The starting design was a nanobody of 121 residues, and the model could not place it with confidence anywhere on its target, small ribosomal subunit protein bS18.

Target sequence: MAMKKFVKKRKKVNFFAKNKINYIDYKDVELLKKFISGNGQILPRRITGTSPKHQRQLAVAIKRARQMALLPYVID

Starting nanobody: QVQLQESGGGLVQAGGSLRLSCAASRSLPGLLAYNWYRQPPGMQRELVATIRSSGRTNYADSVKGRFTISRDRARNTVYLQMNSLKPEDTGVYYCNAAVSNGSPTDDDEYWGQGTQVTVSS

Co-folded model of the target and the binder:
């Protein structure tokens, strides 16, 4: 009976602030992938804890990465 | 399982230089960043330098201009070039790799064993 009795100590911390990321680079493909769902949608701030400022930068970076063929428009 | 192995530590006089190496046992799918941390005697471990998978770097203020992190993708190796060393740079230096695990709020971390750097005055 493997119940999840563990309590996460931290919830919905802005990943970019925690990691001192001031600039979201479209070339950071693995970072961008963390914030894209399996169907290709950008994860909402409510789920990720991302600030409005970082969310806007994230959206721009993802769009640019797709245009540069670093990310697919459809996630295989 | 991925293993990180540091090398290049040692004893050096103030003003000297050392180059630390961290070899990963294989390439890391989902790599977010390699980091160098250090733990001075009797103190908590602190972040020194980061190189993100894009190549973008970041440094602690205490080492800016003196330390350079770089990466050789072909050899799965990350380096920390430490110049103009000071006694306060003494400590155990650890290599760390942050790898995405599919969570937007968390990642997996891999740590090396650490290499001692001692800077004598």
């Amino acid at each position: 009976m493997a119940m999840k009795k563990f309590v996460k100590k931290r919830k919905k911390v802005n990943f970019f602030a925690k990691n001192k990321i001031n600039y979201i680079d479209y070339k950071d493909v693995e970072l961008l992938k963390k914030f894209i769902s399996g169907n290709g949608q950008i994860l909402p701030r409510r789920i990720t804890g991302t600030s409005p400022k970082h969310q806007r930068q994230l959206a721009v970076a993802i769009k640019r990465a797709r245009q540069m063929a670093l990310l697919p428009y459809v996630i295989d | 399982q991925v293993q990180l192995q540091e090398s290049g530590g040692g004893l050096v006089q103030a003003g000297g230089s050392l180059r630390l190496s961290c070899a990963a046992s294989r390439s890391l799918p989902g790599l977010l960043a390699y980091n160098w941390y250090r733990q001075p005697p009797g103190m908590q471990r602190e972040l020194v330098a980061t190189i993100r998978s894009s190549g973008r770097t970041n440094y602690a203020d205490s080492v800016k201009g003196r330390f350079t992190i770089s990466r050789d993708r072909a050899r799965n190796t990350v380096y920390l070039q430490m110049n103009s060393l000071k006694p306060e740079d003494t400590g155990v230096y650890y290599c760390n790799a942050a790898v995405s695990n599919g969570s937007p709020t968390d990642d997996d971390e891999y740590w090396g064993q650490g290499t001692q750097v001692t800077v004598s005055s």

Residues are numbered sequentially along each chain, not by an antibody scheme. Every structure and outcome here is a model's prediction, and none has been checked by experiment. Each variant was made from the running best, at first the starting design, and compared with it.

## Variant 1: G30D and R52K

With G30D in CDR1 and R52K in CDR2, predicted affinity fell. The first replacement added an acid and the second exchanged one basic side chain for another. Neither design had a reliable pose, so contacts could not explain the fall, and the starting design was kept.

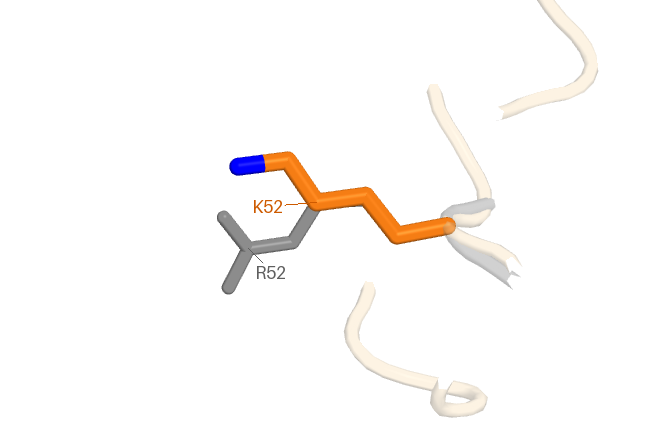
R52K is shown with the old binder laid onto the new pose, the old side chain gray and the new one orange; target residues, blue in these close-ups, are too distant to be drawn here. These views use one predicted model apiece and draw its polar contacts as dashes; a bond that most other predictions lack is treated as absent in the text.

## Variant 2: S53E

S53E, in CDR2, raised predicted affinity and became the running best. A defined pose now appeared. The backbone of Glu53 hydrogen-bonded to the target's Asp28, while its side chain bonded to the backbone of target Val29 and Glu30 and rested against Glu30. These bonds may have helped to settle the loop, despite placing an acid near two others.

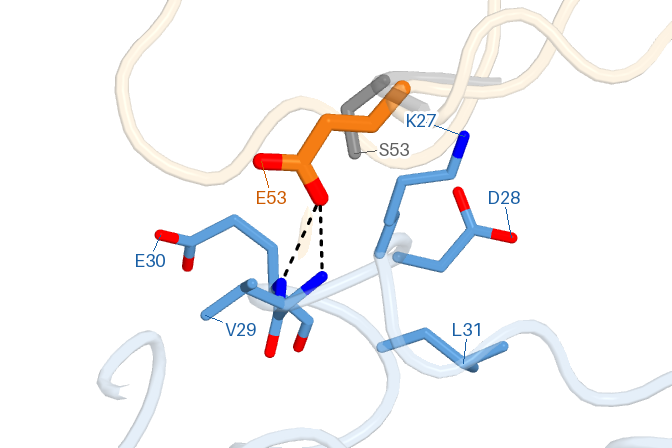
S53E is shown with target residues Lys27, Asp28, Val29, Glu30 and Leu31.

## Variant 3: P104D

Predicted affinity fell with P104D in CDR3. Pro104 had lain against the target's Phe35, Leu43 and Thr48, and with aspartate there the pose became uncertain. A short, charged side chain was probably a poor match for this largely nonpolar patch. Proline stayed.

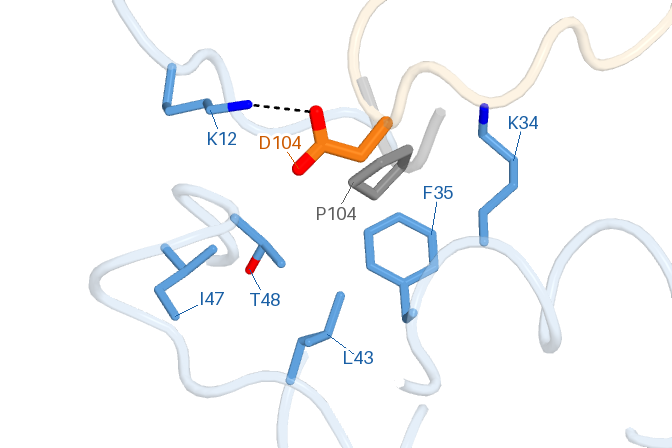
P104D is shown with target residues including Phe35, Leu43, Ile47 and Thr48.

## Variant 4: A33L and D106N

Pairing A33L in CDR1 with D106N in CDR3 brought a rise in predicted affinity, and both were carried forward. Ala33 had made no lasting contact, whereas leucine reached the target's Phe15 and Asn19. Asn106 kept the backbone hydrogen bond that aspartate had made to target Lys34.

The pose also shifted. The binder's Leu32, Asn35 and Leu47 engaged target Phe15, Asn19 and Lys20, respectively, while Glu53 lost its bonds to Asp28 and Val29 and moved away from the charge of Asp28. Covering Phe15 with leucines plausibly helped, but neither replacement was tested alone.

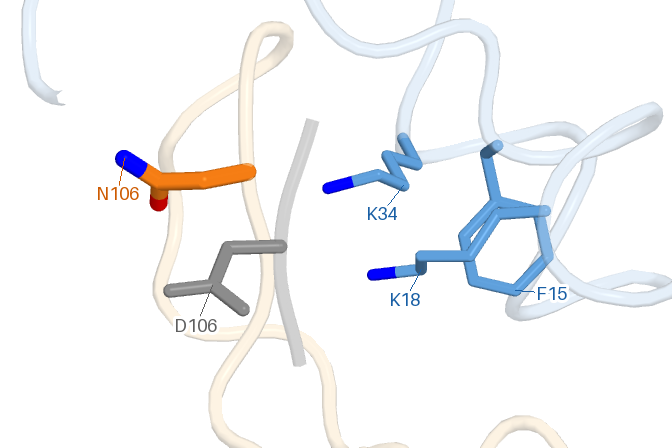
D106N is shown with target residues Phe15, Lys18 and Lys34.

## Variant 5: P104E

P104E lowered predicted affinity and was not kept. In the shifted pose Pro104 touched the target's Ile47, and glutamate lay against Leu43 instead. The binder's Ser54 gained a backbone hydrogen bond to target Asp28, but Ala98 left target Phe15 and Asp107 lost its salt bridge to target Lys18. The cost may have come from these changes elsewhere in CDR3.

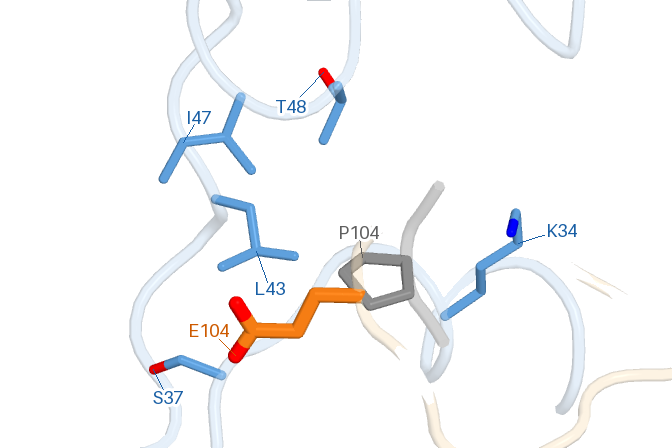
P104E is shown with target residues including Lys34, Leu43, Ile47 and Thr48.

## Variant 6: L31Q

For L31Q, in CDR1, predicted affinity dropped. Leucine and glutamine both only grazed the target's Glu30, so direct contacts did not explain the result. Elsewhere the binder's Ser54 and Asn58 gained hydrogen bonds, while its Ala98 and Asp107 came away from target Phe15, suggesting an indirect effect on the loops. Leucine was retained.

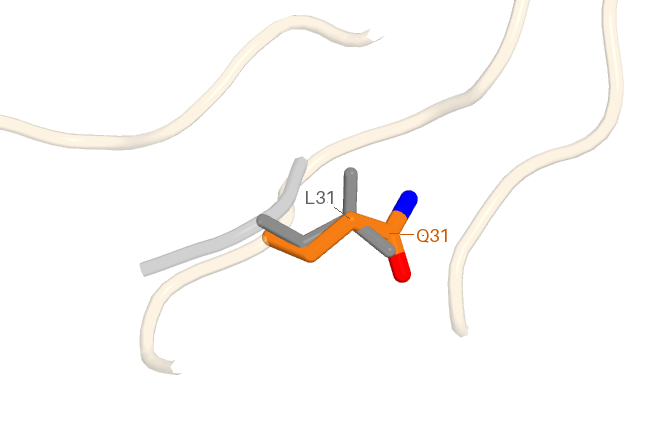
L31Q is shown with no target residue near enough to be drawn.

## Variant 7: D107E

Predicted affinity rose with D107E in CDR3, giving a new running best. Asp107 had rested on the target's Phe15 and formed a salt bridge with Lys18. Glutamate did the same and also paired with target Lys34, probably because its extra methylene let the charge reach both lysines. The binder's Asn58 gained a hydrogen bond to the backbone of target Lys20, though Ala98 lost touch with Phe15.

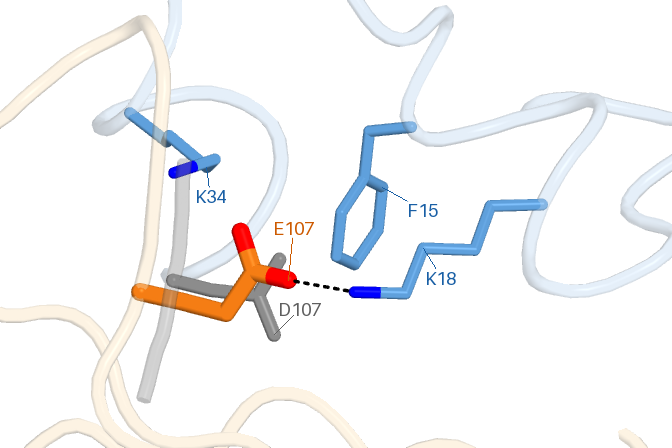
D107E is shown with target residues Phe15, Lys18 and Lys34.

## Variant 8: S103I and T105V

The CDR3 replacements S103I and T105V together reduced predicted affinity, and neither was kept. The backbone of Ser103 had hydrogen-bonded to the target's Lys34, but isoleucine found no stable contact. Val105 bonded to Lys34 through its own backbone and touched target Thr48, where threonine had touched Ile47. The binder's Pro104 also left target Leu43. Two branched, nonpolar side chains may have reseated the loop tip less favorably, despite some new contacts elsewhere.

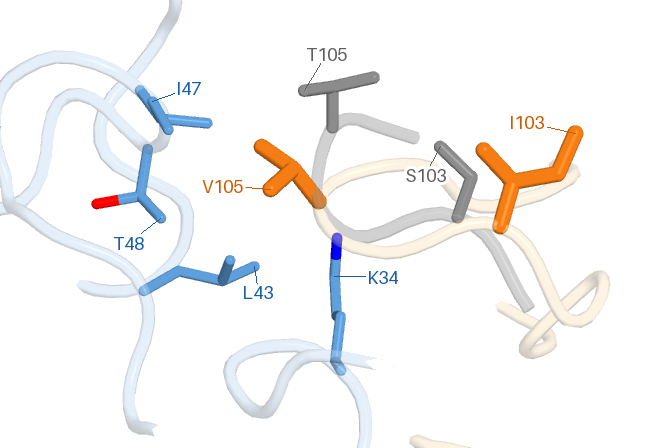
T105V and S103I are shown with target residues Lys34, Leu43, Ile47 and Thr48.

## Variant 9: R52I, R56Q and E107W

Combining R52I and R56Q in CDR2 with E107W in CDR3 made predicted affinity fall. Ile52 still lay against the target's Ile21 and Asp28, but lacked arginine's salt bridge to Asp28 and hydrogen bond to the Tyr23 backbone. Gln56 bonded to that backbone, giving up arginine's packing and its salt bridge to target Asp25. Trp107 spread over target Val13, Phe15, Lys18 and Lys34 but could not pair with the lysines' charges.

Broader packing apparently did not repay the lost salt bridges, although the cost could not be divided among the replacements. All three were dropped.

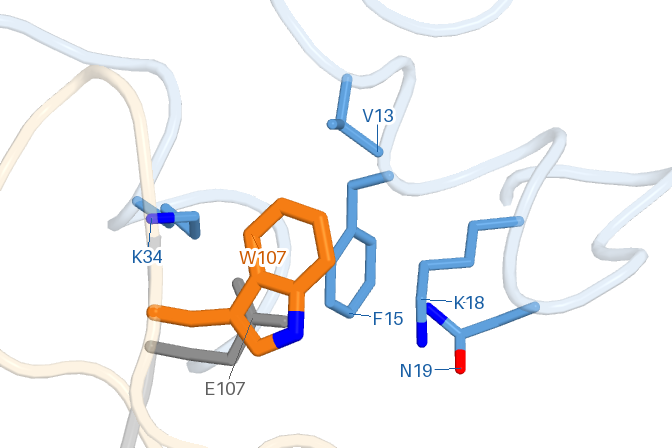
E107W is shown with target residues Val13, Phe15, Lys18, Asn19 and Lys34.

## Variant 10: S103D and P104E

S103D with P104E left predicted affinity about level, so the running best stood. Asp103 only brushed the target's Lys34, losing serine's backbone hydrogen bond. Glu104 kept proline's contact with target Leu43 and added Ile47, while the binder's Leu32 reached Lys34. P104E alone had been unfavorable in an earlier design, so its effect seemed to depend on the surrounding residues.

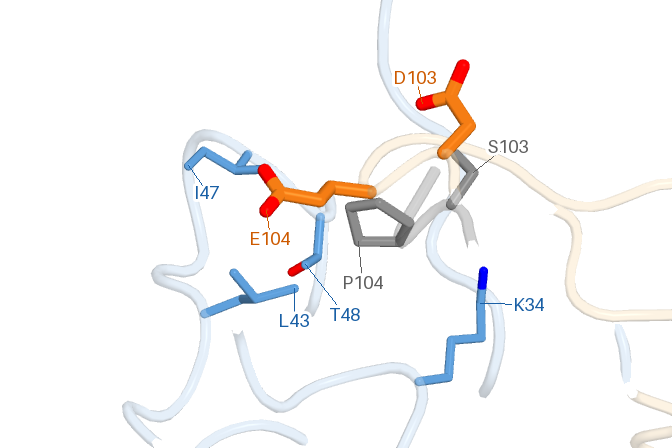
P104E and S103D are shown with target residues Lys34, Leu43, Ile47 and Thr48.

## Variant 11: G30N, N35S and S100N

With G30N and N35S in CDR1 and S100N in CDR3, predicted affinity rose, and all three entered the running best. Gly30 had hardly met the target, and Ser100 had held no steady contact. Both new asparagines packed against and hydrogen-bonded to the target's Glu30, and Asn100 also touched target Lys34. Ser35 gave up asparagine's hydrogen bond to target Asn19.

Elsewhere the binder's Leu32 met Lys34, Thr50 met Asn19 and Glu53 regained its backbone bond to target Asp28, while Glu109 lost a salt bridge to target Lys18. Neutral amides can donate hydrogen bonds to a carboxylate, which offered a likely reason for the group's gain.

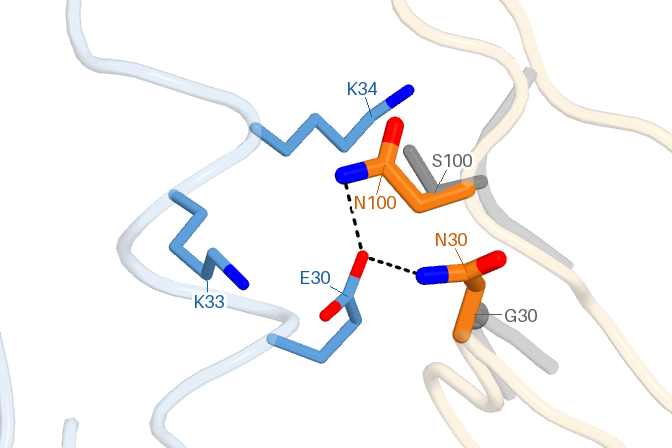
S100N and G30N are shown with target residues Glu30, Lys33 and Lys34.

## Variant 12: N30D

Predicted affinity hardly moved with N30D. Aspartate still packed against the target's Glu30, but the hydrogen bond gave way to a close approach of like charges. That this cost so little suggested that the bond from binder position 30 was dispensable. Asparagine remained.

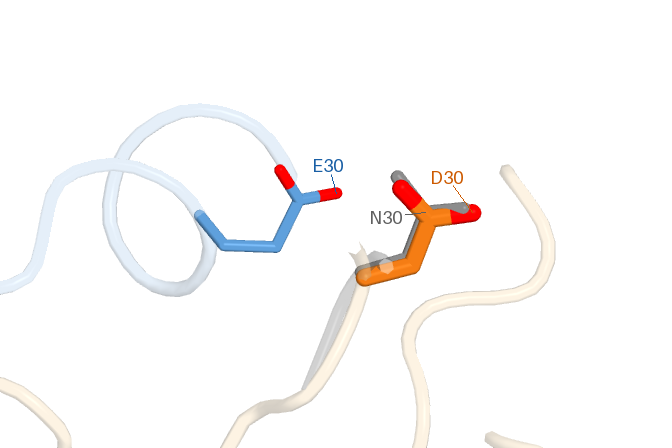
N30D is shown with target residue Glu30.

## Variant 13: L32R

L32R, in CDR1, sent predicted affinity sharply down. Leu32 had nestled among the target's Phe15, Glu30, Leu31 and Lys34, and with arginine the model no longer found a dependable pose. A long, charged side chain probably could not fit this partly nonpolar site beside a lysine. As a lone replacement, this gave clear evidence for keeping Leu32.

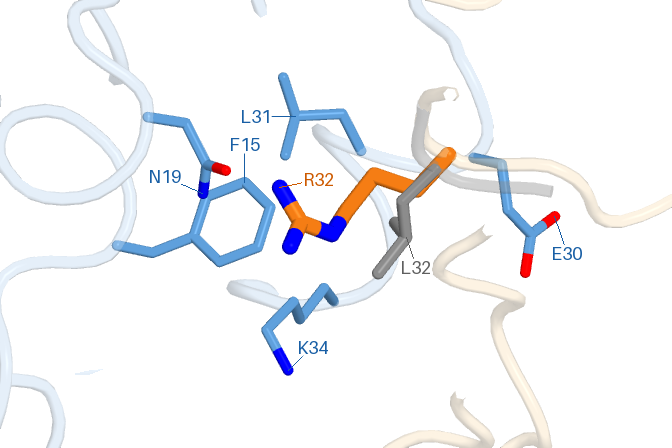
L32R is shown laid onto the earlier design's pose, with target residues Phe15, Asn19, Glu30, Leu31 and Lys34.

## Variant 14: N30G, N100S and E107P

A steep fall in predicted affinity followed N30G, N100S and E107P, and none was kept. The two reversions removed the asparagines' hydrogen bonds and packing at the target's Glu30. Pro107 still touched target Phe15 but lost the salt bridges to Lys18 and Lys34, and may also have constrained CDR3. The binder's Glu109 regained its bridge to Lys18, evidently too little to offset weakening several contacts at once.

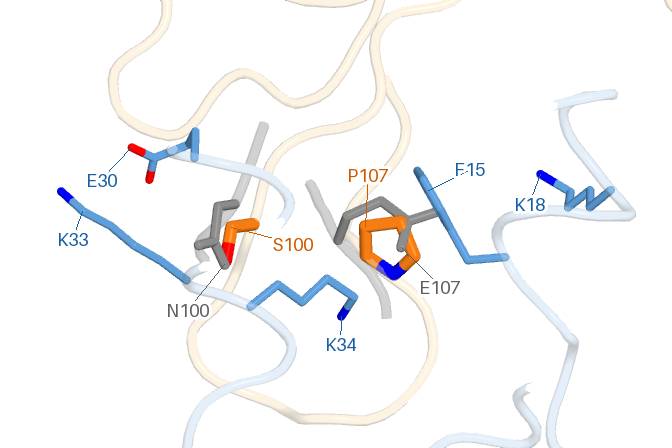
E107P and N100S are shown with target residues Phe15, Lys18, Glu30, Lys33 and Lys34.

## Variant 15: N30H, L31I and P104A

After N30H, L31I and P104A, predicted affinity was essentially unchanged, as was the running best. His30 reproduced asparagine's hydrogen bond and packing with the target's Glu30, which Ile31, like leucine, only skimmed. Ala104 traded proline's packing on target Leu43 for faint contacts with Lys34, Phe35, Leu43 and Thr48. Proline therefore did not appear essential in this setting.

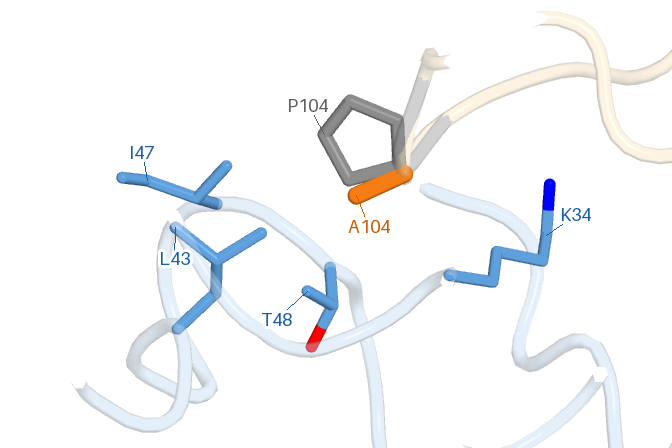
P104A is shown with target residues Lys34, Leu43, Ile47 and Thr48.

## Variant 16: S54G, R56P and E109A

S54G and R56P in CDR2, with E109A in CDR3, cut predicted affinity heavily and were discarded. Gly54 kept a backbone hydrogen bond to the target's Asp28 but lost serine's side-chain bond to it and the packing on Asp25. Pro56 still touched Asp25, without arginine's salt bridge or its contact with target Tyr23. Glu109 had scarcely reached target Lys18, and alanine made no steady contact.

The binder's Asn30 and Glu53 also lost hydrogen bonds. A loosened CDR2 was the likeliest explanation, though no replacement was isolated.

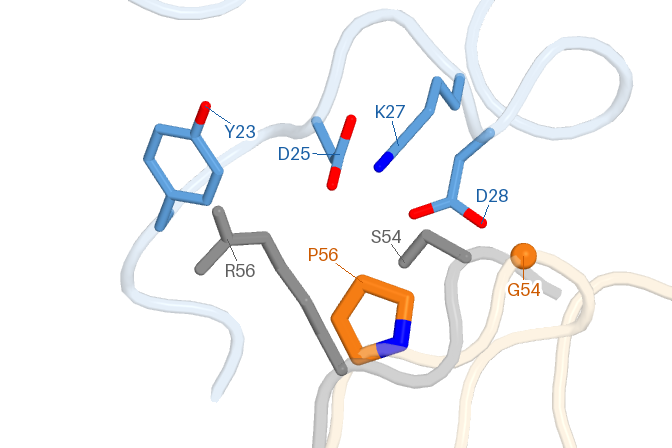
S54G and R56P are shown with target residues Tyr23, Asp25, Lys27 and Asp28.

## The overall best and what the target wants

Variant 11 was the overall best, carrying G30N, A33L, N35S, S53E, S100N, D106N and D107E. Its predicted affinity was far above that of the start, and its interface was modelled with confidence.

Final nanobody: QVQLQESGGGLVQAGGSLRLSCAASRSLPNLLLYSWYRQPPGMQRELVATIRESGRTNYADSVKGRFTISRDRARNTVYLQMNSLKPEDTGVYYCNAAVNNGSPTNEDEYWGQGTQVTVSS

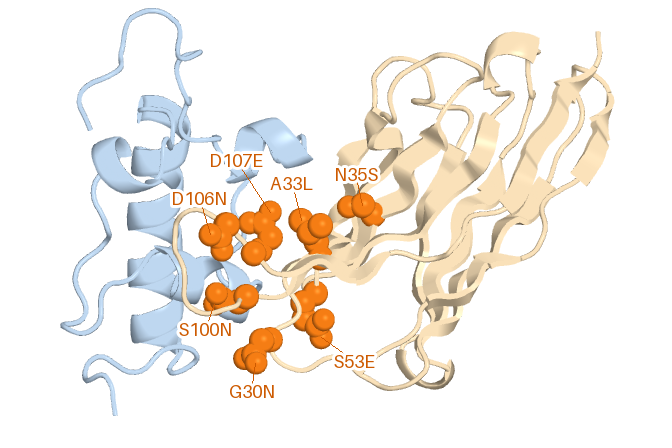
The final complex is shown with the target pale blue, the binder pale orange and the side chains that differ from the start as orange spheres.

The predictions favored nonpolar side chains at binder positions 32 and 33, where leucines covered the target's Phe15. At the target's acidic loop, they favored binder Arg52 and Arg56 for pairing with Asp28 and Asp25, and a small hydroxyl side chain at 54, though these were only changed in combinations. Binder Glu53 had accompanied the first defined pose, but finally bonded only through its backbone. Binder Leu47, Thr50 and Asn58 extended the interface along target Asn19, Lys20 and Asn22.

In CDR3, the model preferred glutamate at 107, long enough to reach target Lys18 and Lys34, with the backbones of binder Ser103 and Asn106 also holding Lys34. Asparagines at binder positions 30 and 100 suited target Glu30, although position 30 also tolerated aspartate or histidine.

The predictions argued against arginine at binder position 32, glutamine at 31, and combinations that stripped the salt bridges from 52, 56 or 107. An acid at 104, beside the target's Leu43 and Ile47, was at best neutral, leaving proline or alanine as the safer choice.